The nanobody covered a mixed surface of strands and loops on a HIT domain-containing protein from Methanomicrobiales. The site ran from the target's N-terminal segment, across aromatic side chains, to a patch of aliphatic residues and histidines.

Target sequence: MLLANDLAYARFDLYPVSPGHLLLIPFRHVASFFEATEAEQAALLSLVHDARRLLDERYAPDGYNIGVNIGAAAGQSVMHLHVHVIPRYVGDMEDPKGGVRGVIPGRRGY

Starting nanobody: QVQLQESGGGLVMTGGSLRLSCAVSGRTENIDLMAWFRQAPGKEREFVSGMLYDSPDAYSADSVKDRFTISRDKTKNTVYLQMNSLKPEDTAVYYCAAFLALTEYDEPPEDDDSYWGQGTQVTVSS

In silico complex, binder last:
């Protein structure tokens, strides 16, 4: 099942961190979320909702992490904007508290 | 590089049908998505229908969902848009587009990661 709208589409990540890991991608080549137009940002958010509905039905995850890597300092290595939608499942890691704070592994905890 | 050539446009009466073709050639191994867009005079280009290149997974915009179908003939390396129950508001130039897979391989796309045809005119008359 393909998810798309006027300004963006979704595909499964070739290197998923979890079952159902999706990438949401604007059609226009733009590197940063901050360079996307307001319309493109809205289209991406609409796809997040569509992705959640698809993933709920197909994978029944227990939660989600959603994020964007912007710039090399944040780990961006493909200079075409993509939003990660990563399904999470109870037991997929020990002590998941902190979530996206884990972008710096030693600082996830609080 | 990917080259795309549309054909099949023309004049058709309301309620009629057309099938657009998009011949795909060049370096096609990195294509992720094939899509049709359209642009009517004075309007922004809009998504019509798309499909993953190596899968039957497809999507059509709500305005055409029950009337237009995208498909691919792998042996002819051609993507089609079957347009049924055509309406005057479907009048537009239709563009075929190819979007490359995201990758950080040694040779990232220098200019673009999308390719477009020159378009084919569809005119739906009353």

Residues are numbered sequentially along each chain, not by an antibody scheme. Every structure and outcome here was computed, and none was checked by experiment.

At the start, the binder's D32 in CDR1 formed a salt bridge with target R11 and a hydrogen bond to target Y9. Binder residues L33, F37, F47 and F99 gathered around target F27. CDR2 lay along the target's N-terminus, while CDR3 reached the histidines.

## Mutant 1: D57Q and T103I

In CDR2, D57 rested against target M1 and hydrogen-bonded to its backbone, while T103 in CDR3 only grazed target V78. The prediction for D57Q with T103I was essentially unaltered binding, so the starting design remained the current lead.

Q57 kept the hydrogen bond, suggesting that it needed no negative charge. Its packing on M1 went, as did binder L52's on target L2, and I103 stayed peripheral.

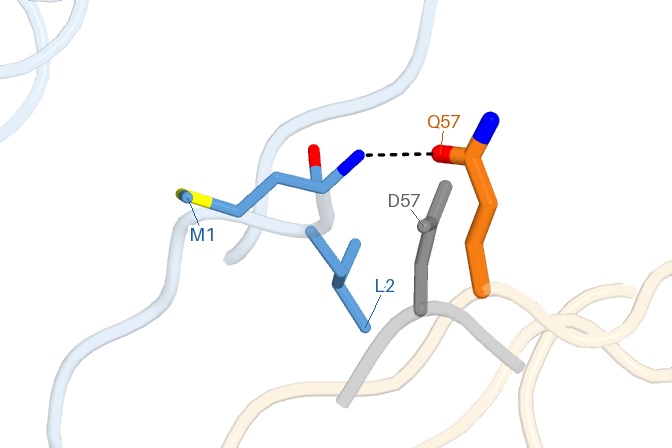
D57Q beside target M1 and L2, with the old side chain gray, the new one orange and target residues blue. These views use one predicted model apiece and draw its polar contacts as dashes; the text follows the consensus of the predictions, so the two can differ.

## Mutant 2: Y59F and L102S

Y59 in CDR2 touched target L2 and A4 and hydrogen-bonded to the A4 backbone. L102 in CDR3 nestled among target I25, V78, H80 and H82. With both swaps made, binding was expected to be poorer.

F59 kept the packing but lacked the bonding hydroxyl, and the small, polar S102 scarcely reached V78. Either loss could have been responsible.

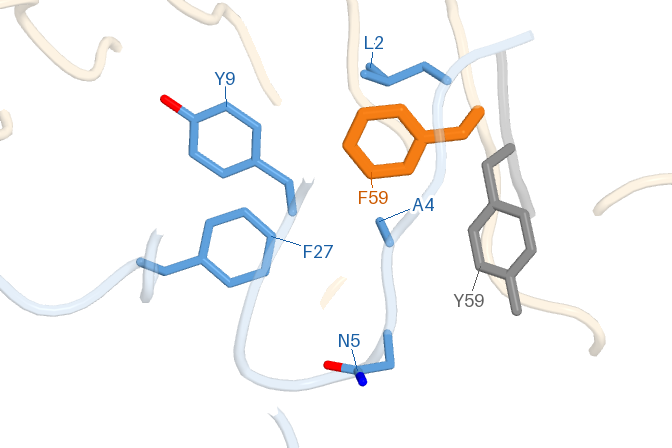
Y59F with target L2, A4, N5, Y9 and F27.

## Mutant 3: L102W and E104S

These swaps replaced L102, in its aliphatic and histidine patch, and nearby E104, which hydrogen-bonded to target S77. The modelled complex seemed about as tightly bound, and neither was kept.

W102 exchanged contact with target H80 for L23. S104 hydrogen-bonded to target D13 and S77, while binder D32 lost its bond to target Y9. Gains and losses may have cancelled.

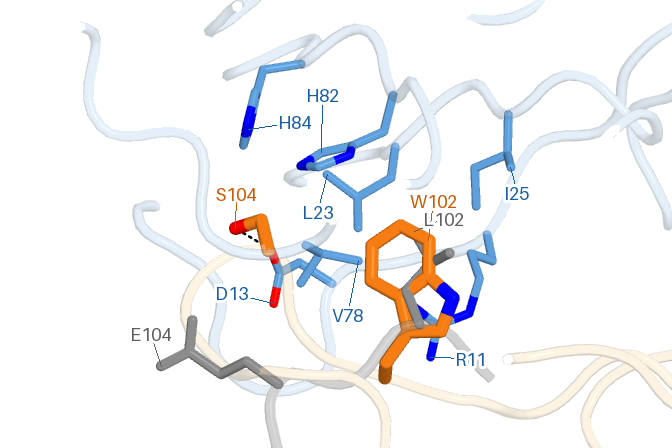
L102W and E104S among target D13, L23, I25, V78 and H82.

## Mutant 4: L33I

L33 in CDR1 lay against target L2, Y9 and F27. The prediction for L33I was improved binding, and this mutant became the current lead.

I33 kept L2 and Y9 but left F27, and binder L52 came away from target L2. Those losses did not explain the gain, though isoleucine, branched nearer the backbone, may have suited the local conformation.

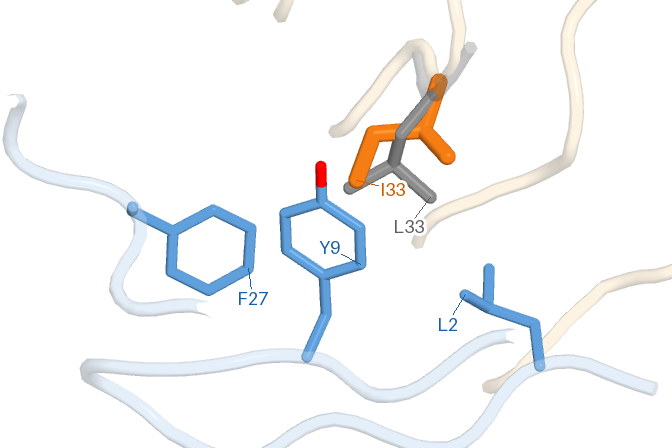
L33I against target L2, Y9 and F27.

## Mutant 5: D113Q

D113 in CDR3 hydrogen-bonded to target H29 and H80. With glutamine there, binding was expected to be comparable, and the lead stood.

Q113 still leaned on H29 but made neither bond. New hydrogen bonds from binder E104 to target S77 and from binder Y105 to the target M79 backbone may have compensated.

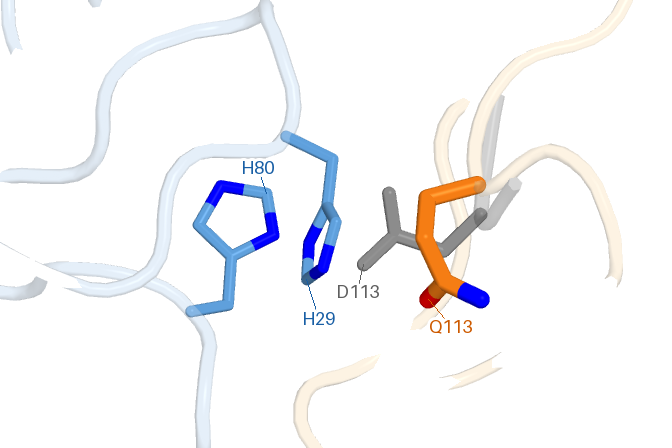
D113Q beside target H29 and H80.

## Mutant 6: D106H

D106 in CDR3 only brushed target S77. With D106H, the modelled complex seemed about as tightly bound, and the swap was set aside.

H106 made similarly faint contact with target M79, so this position probably contributed little directly.

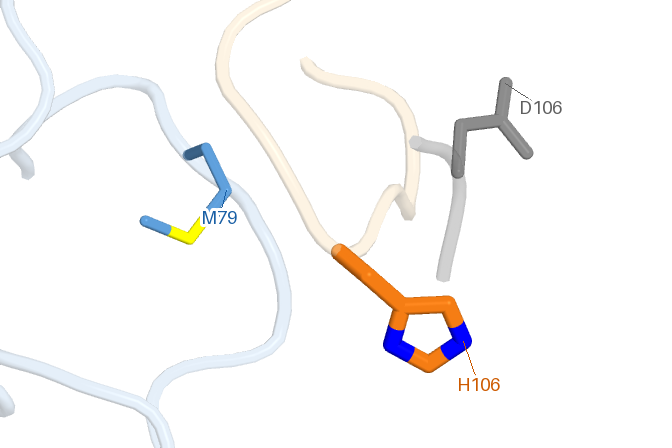
D106H near target M79, with the old binder laid onto the new pose.

## Mutant 7: L102F

The binder's L102 sat among target I25, V78, H80 and H82. The prediction for L102F was greatly impaired binding.

F102 touched the same residues, but the nanobody shifted: framework F47 left target A4 and N5, and CDR2 gained contacts with target L2 and N5. The rigid ring may have fitted only by displacing the binder. Size alone seemed an unlikely cause, since tryptophan had been tolerated alongside E104S.

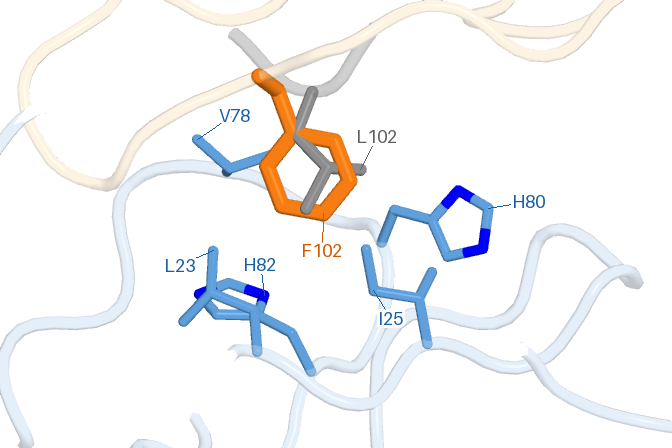
L102F among target L23, I25, V78, H80 and H82.

## Mutant 8: F99L and E104V

In the current lead's CDR3, F99 rested on target F27 and E104 on target V78. With both swaps made, binding was expected to be far poorer.

L99 still met F27, whereas V104 had no lasting partner. The binder moved, again taking F47 off target A4 and N5. Losing the aromatic pairing was a plausible cause, but the swaps were not tested separately.

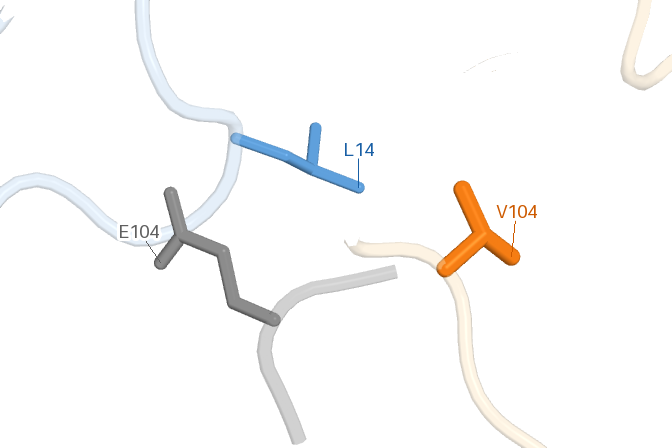
E104V near target L14, with the old binder laid onto the new pose.

## Mutant 9: D113H

The binder's D113 bridged target H29 and H80. With D113H, the modelled complex seemed more loosely bound.

H113 hydrogen-bonded to target Y9 and H80 but left H29, and the binder shifted much as in the previous two mutants. The imidazole ring probably fitted between the histidines less well than a compact carboxylate or flexible amide.

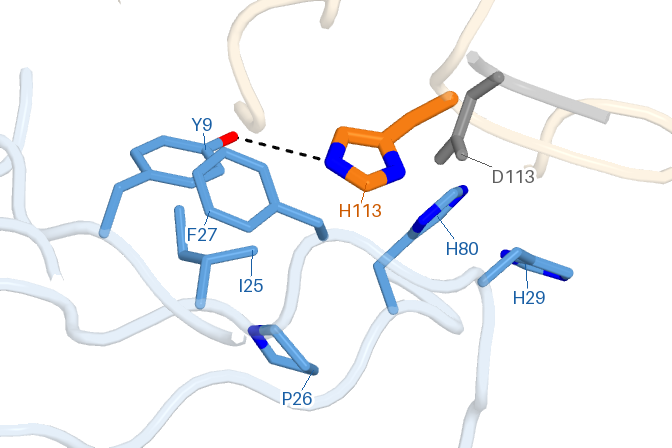
D113H with target Y9, F27, H29 and H80.

## Mutant 10: S55D and E104P

S55 in CDR2 had no consistent contact with the target, and binder E104 lay against target V78. The prediction for S55D with E104P was improved binding, so both joined L33I in the current lead.

D55 remained unpartnered and P104 only skimmed V78, so contacts offered no explanation. Proline may have stiffened CDR3 in a useful shape, or the relocated charge may have helped, but neither swap could be credited alone.

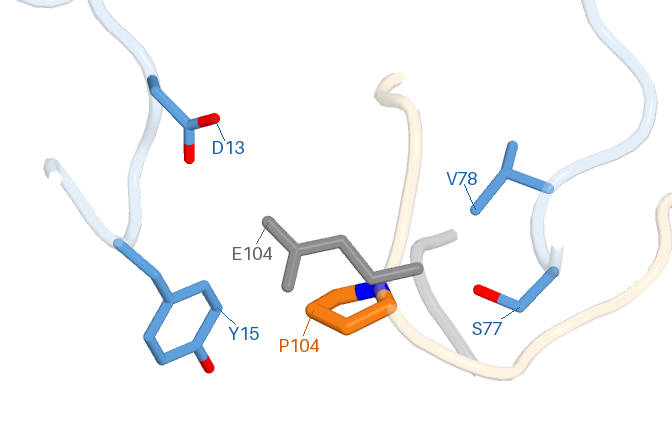
E104P near target D13, Y15, S77 and V78.

## Mutant 11: P108T

P108 in CDR3 did not engage the target. With threonine there, binding was expected to be comparable, and the lead kept its proline.

T108 found no partner either, which probably explained the tolerance.

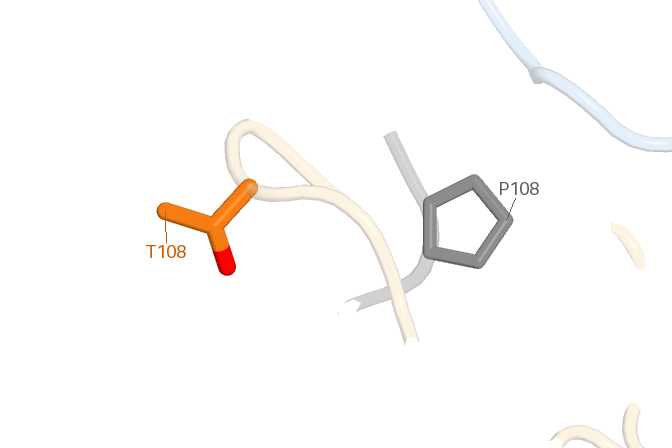
P108T, with the old binder laid onto the new pose and no target residue close enough to draw.

## Mutant 12: L100F and L102R

In CDR3, L100 grazed target Y9, while L102 occupied the patch around target I25 and V78. With L100F and L102R, the modelled complex seemed far more loosely bound.

F100 made no stable contact, and R102 only brushed target R11 and V78. A charged side chain would plausibly be unwelcome in that largely nonpolar patch, although L100F may have shared the blame.

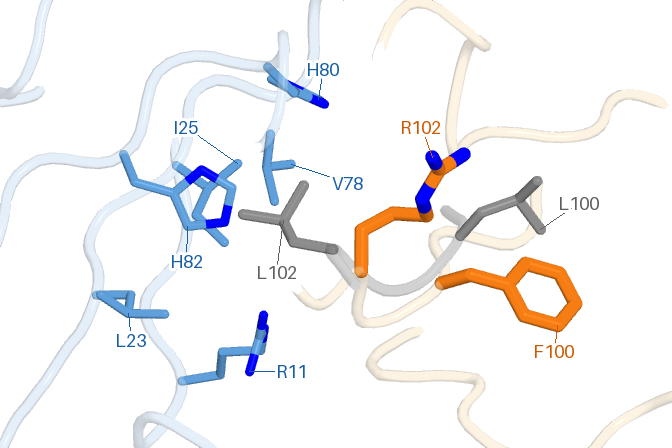
L102R and L100F with target R11, I25, V78, H80 and H82.

## Mutant 13: L52F

In the current lead, L52 in CDR2 touched target L2 and R11. The prediction for L52F was impaired binding.

F52 kept both partners and added target M1, so lost contact was not the explanation. The ring may have crowded the target's N-terminus.

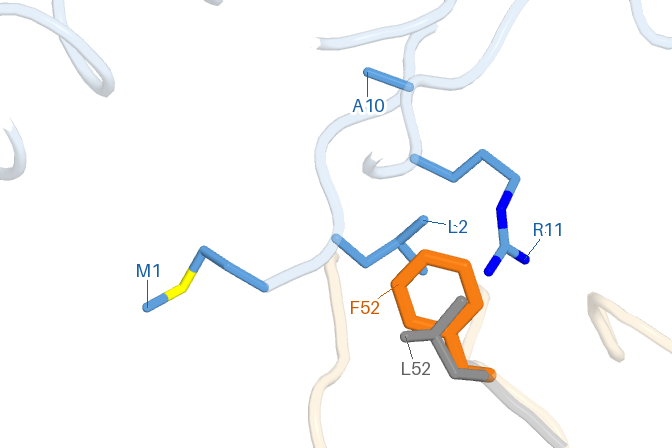
L52F beside target M1, L2, A10 and R11.

## Mutant 14: Y59F and D106G

Binder Y59 now lay along target L2, L3 and A4, while binder D106 had no regular partner. With both swaps made, binding was expected to be poorer.

The contacts were unchanged and left the result unexplained. Both mutants carrying Y59F fared worse, hinting that the hydroxyl mattered, but its earlier hydrogen bond was already absent from this lead. Glycine could also have loosened CDR3.

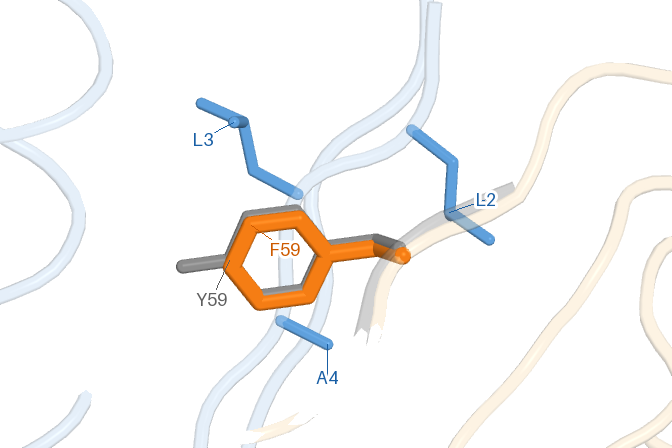
Y59F along target L2, L3 and A4.

## Mutant 15: P104W

The binder's P104 made only glancing contact with target V78. With P104W, the modelled complex seemed much more loosely bound.

Despite its size, W104 merely skimmed target S77 and V78. The swap may have removed proline's restraint on the loop while leaving a large ring with nowhere to bury itself.

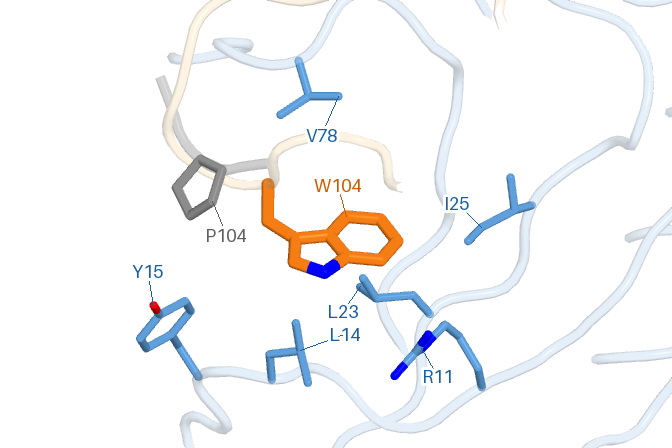
P104W with target R11, L14, Y15, L23, I25 and V78.

## Mutant 16: D106G and D113L

Binder D106 had no lasting contact, whereas D113 hydrogen-bonded to target H29 and H80. The prediction for D106G with D113L was severely impaired binding.

L113 touched H80 but could make neither bond, and G106 stayed unengaged. Binder D32 lost its bond to target Y9, and new contacts, including a backbone hydrogen bond between binder D111 and target H29, did not compensate. A nonpolar side chain probably suited the histidines poorly, though D106G may have contributed.

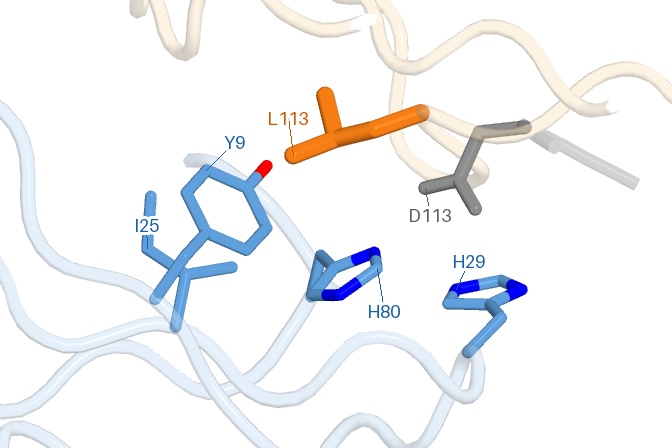
D113L with target Y9, I25, H29 and H80.

## Mutant 17: Y105N and D113N

In CDR3, Y105 brushed target S77, and D113 linked target H29 and H80. With asparagine at both positions, binding was expected to be comparable, and the lead was unchanged.

N105 made no steady contact. N113 rested on H29 and kept the bond to H80, suggesting that polarity and shape mattered more here than charge.

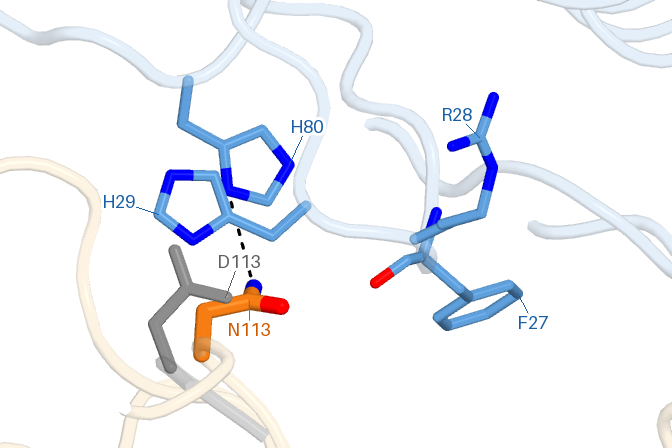
D113N beside target F27, R28, H29 and H80.

## The resulting design

The best design was mutant 10, which carried L33I, S55D and E104P. It was predicted to bind far better than the starting nanobody, through a confidently modelled interface.

Final nanobody: QVQLQESGGGLVMTGGSLRLSCAVSGRTENIDIMAWFRQAPGKEREFVSGMLYDDPDAYSADSVKDRFTISRDKTKNTVYLQMNSLKPEDTAVYYCAAFLALTPYDEPPEDDDSYWGQGTQVTVSS

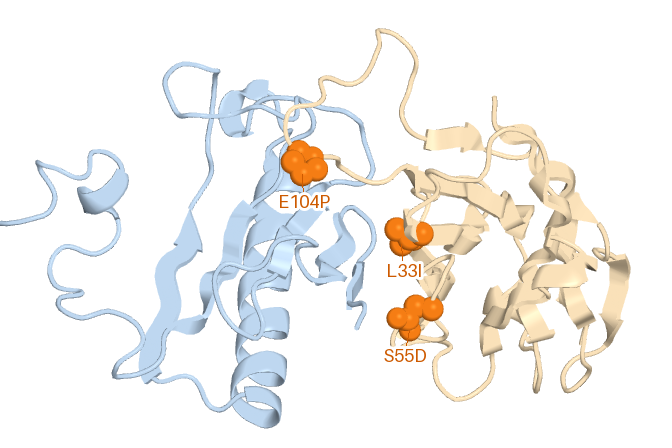
The final complex, with the target pale blue, the binder pale orange and side chains that differ from the start as orange spheres.

## What this target wants from a binder

The predictions favored leucine at binder position 102, against target I25, V78, H80 and H82. Phenylalanine there was very costly, serine and arginine appeared in poorer double mutants, and tryptophan only broke even alongside E104S. Facing target H29 and H80, position 113 suited aspartate or an amide, while designs with histidine or leucine fared worse.

Around the target's N-terminus, the predictions preferred isoleucine to leucine at binder position 33 and leucine to phenylalanine at 52. Support for binder Y59, and for F99 against target F27, came only from double mutants. Binder D32, paired with target R11, and framework F37 and F47, against target F27, also carried the modelled interface but were never varied.

At the rim, the favored design had P104 together with D55, and tryptophan at 104 was a swap to avoid. Overall, the predictions favored keeping the binder's seating: every mutant that shifted it fared worse, and no added aromatic bulk improved predicted binding.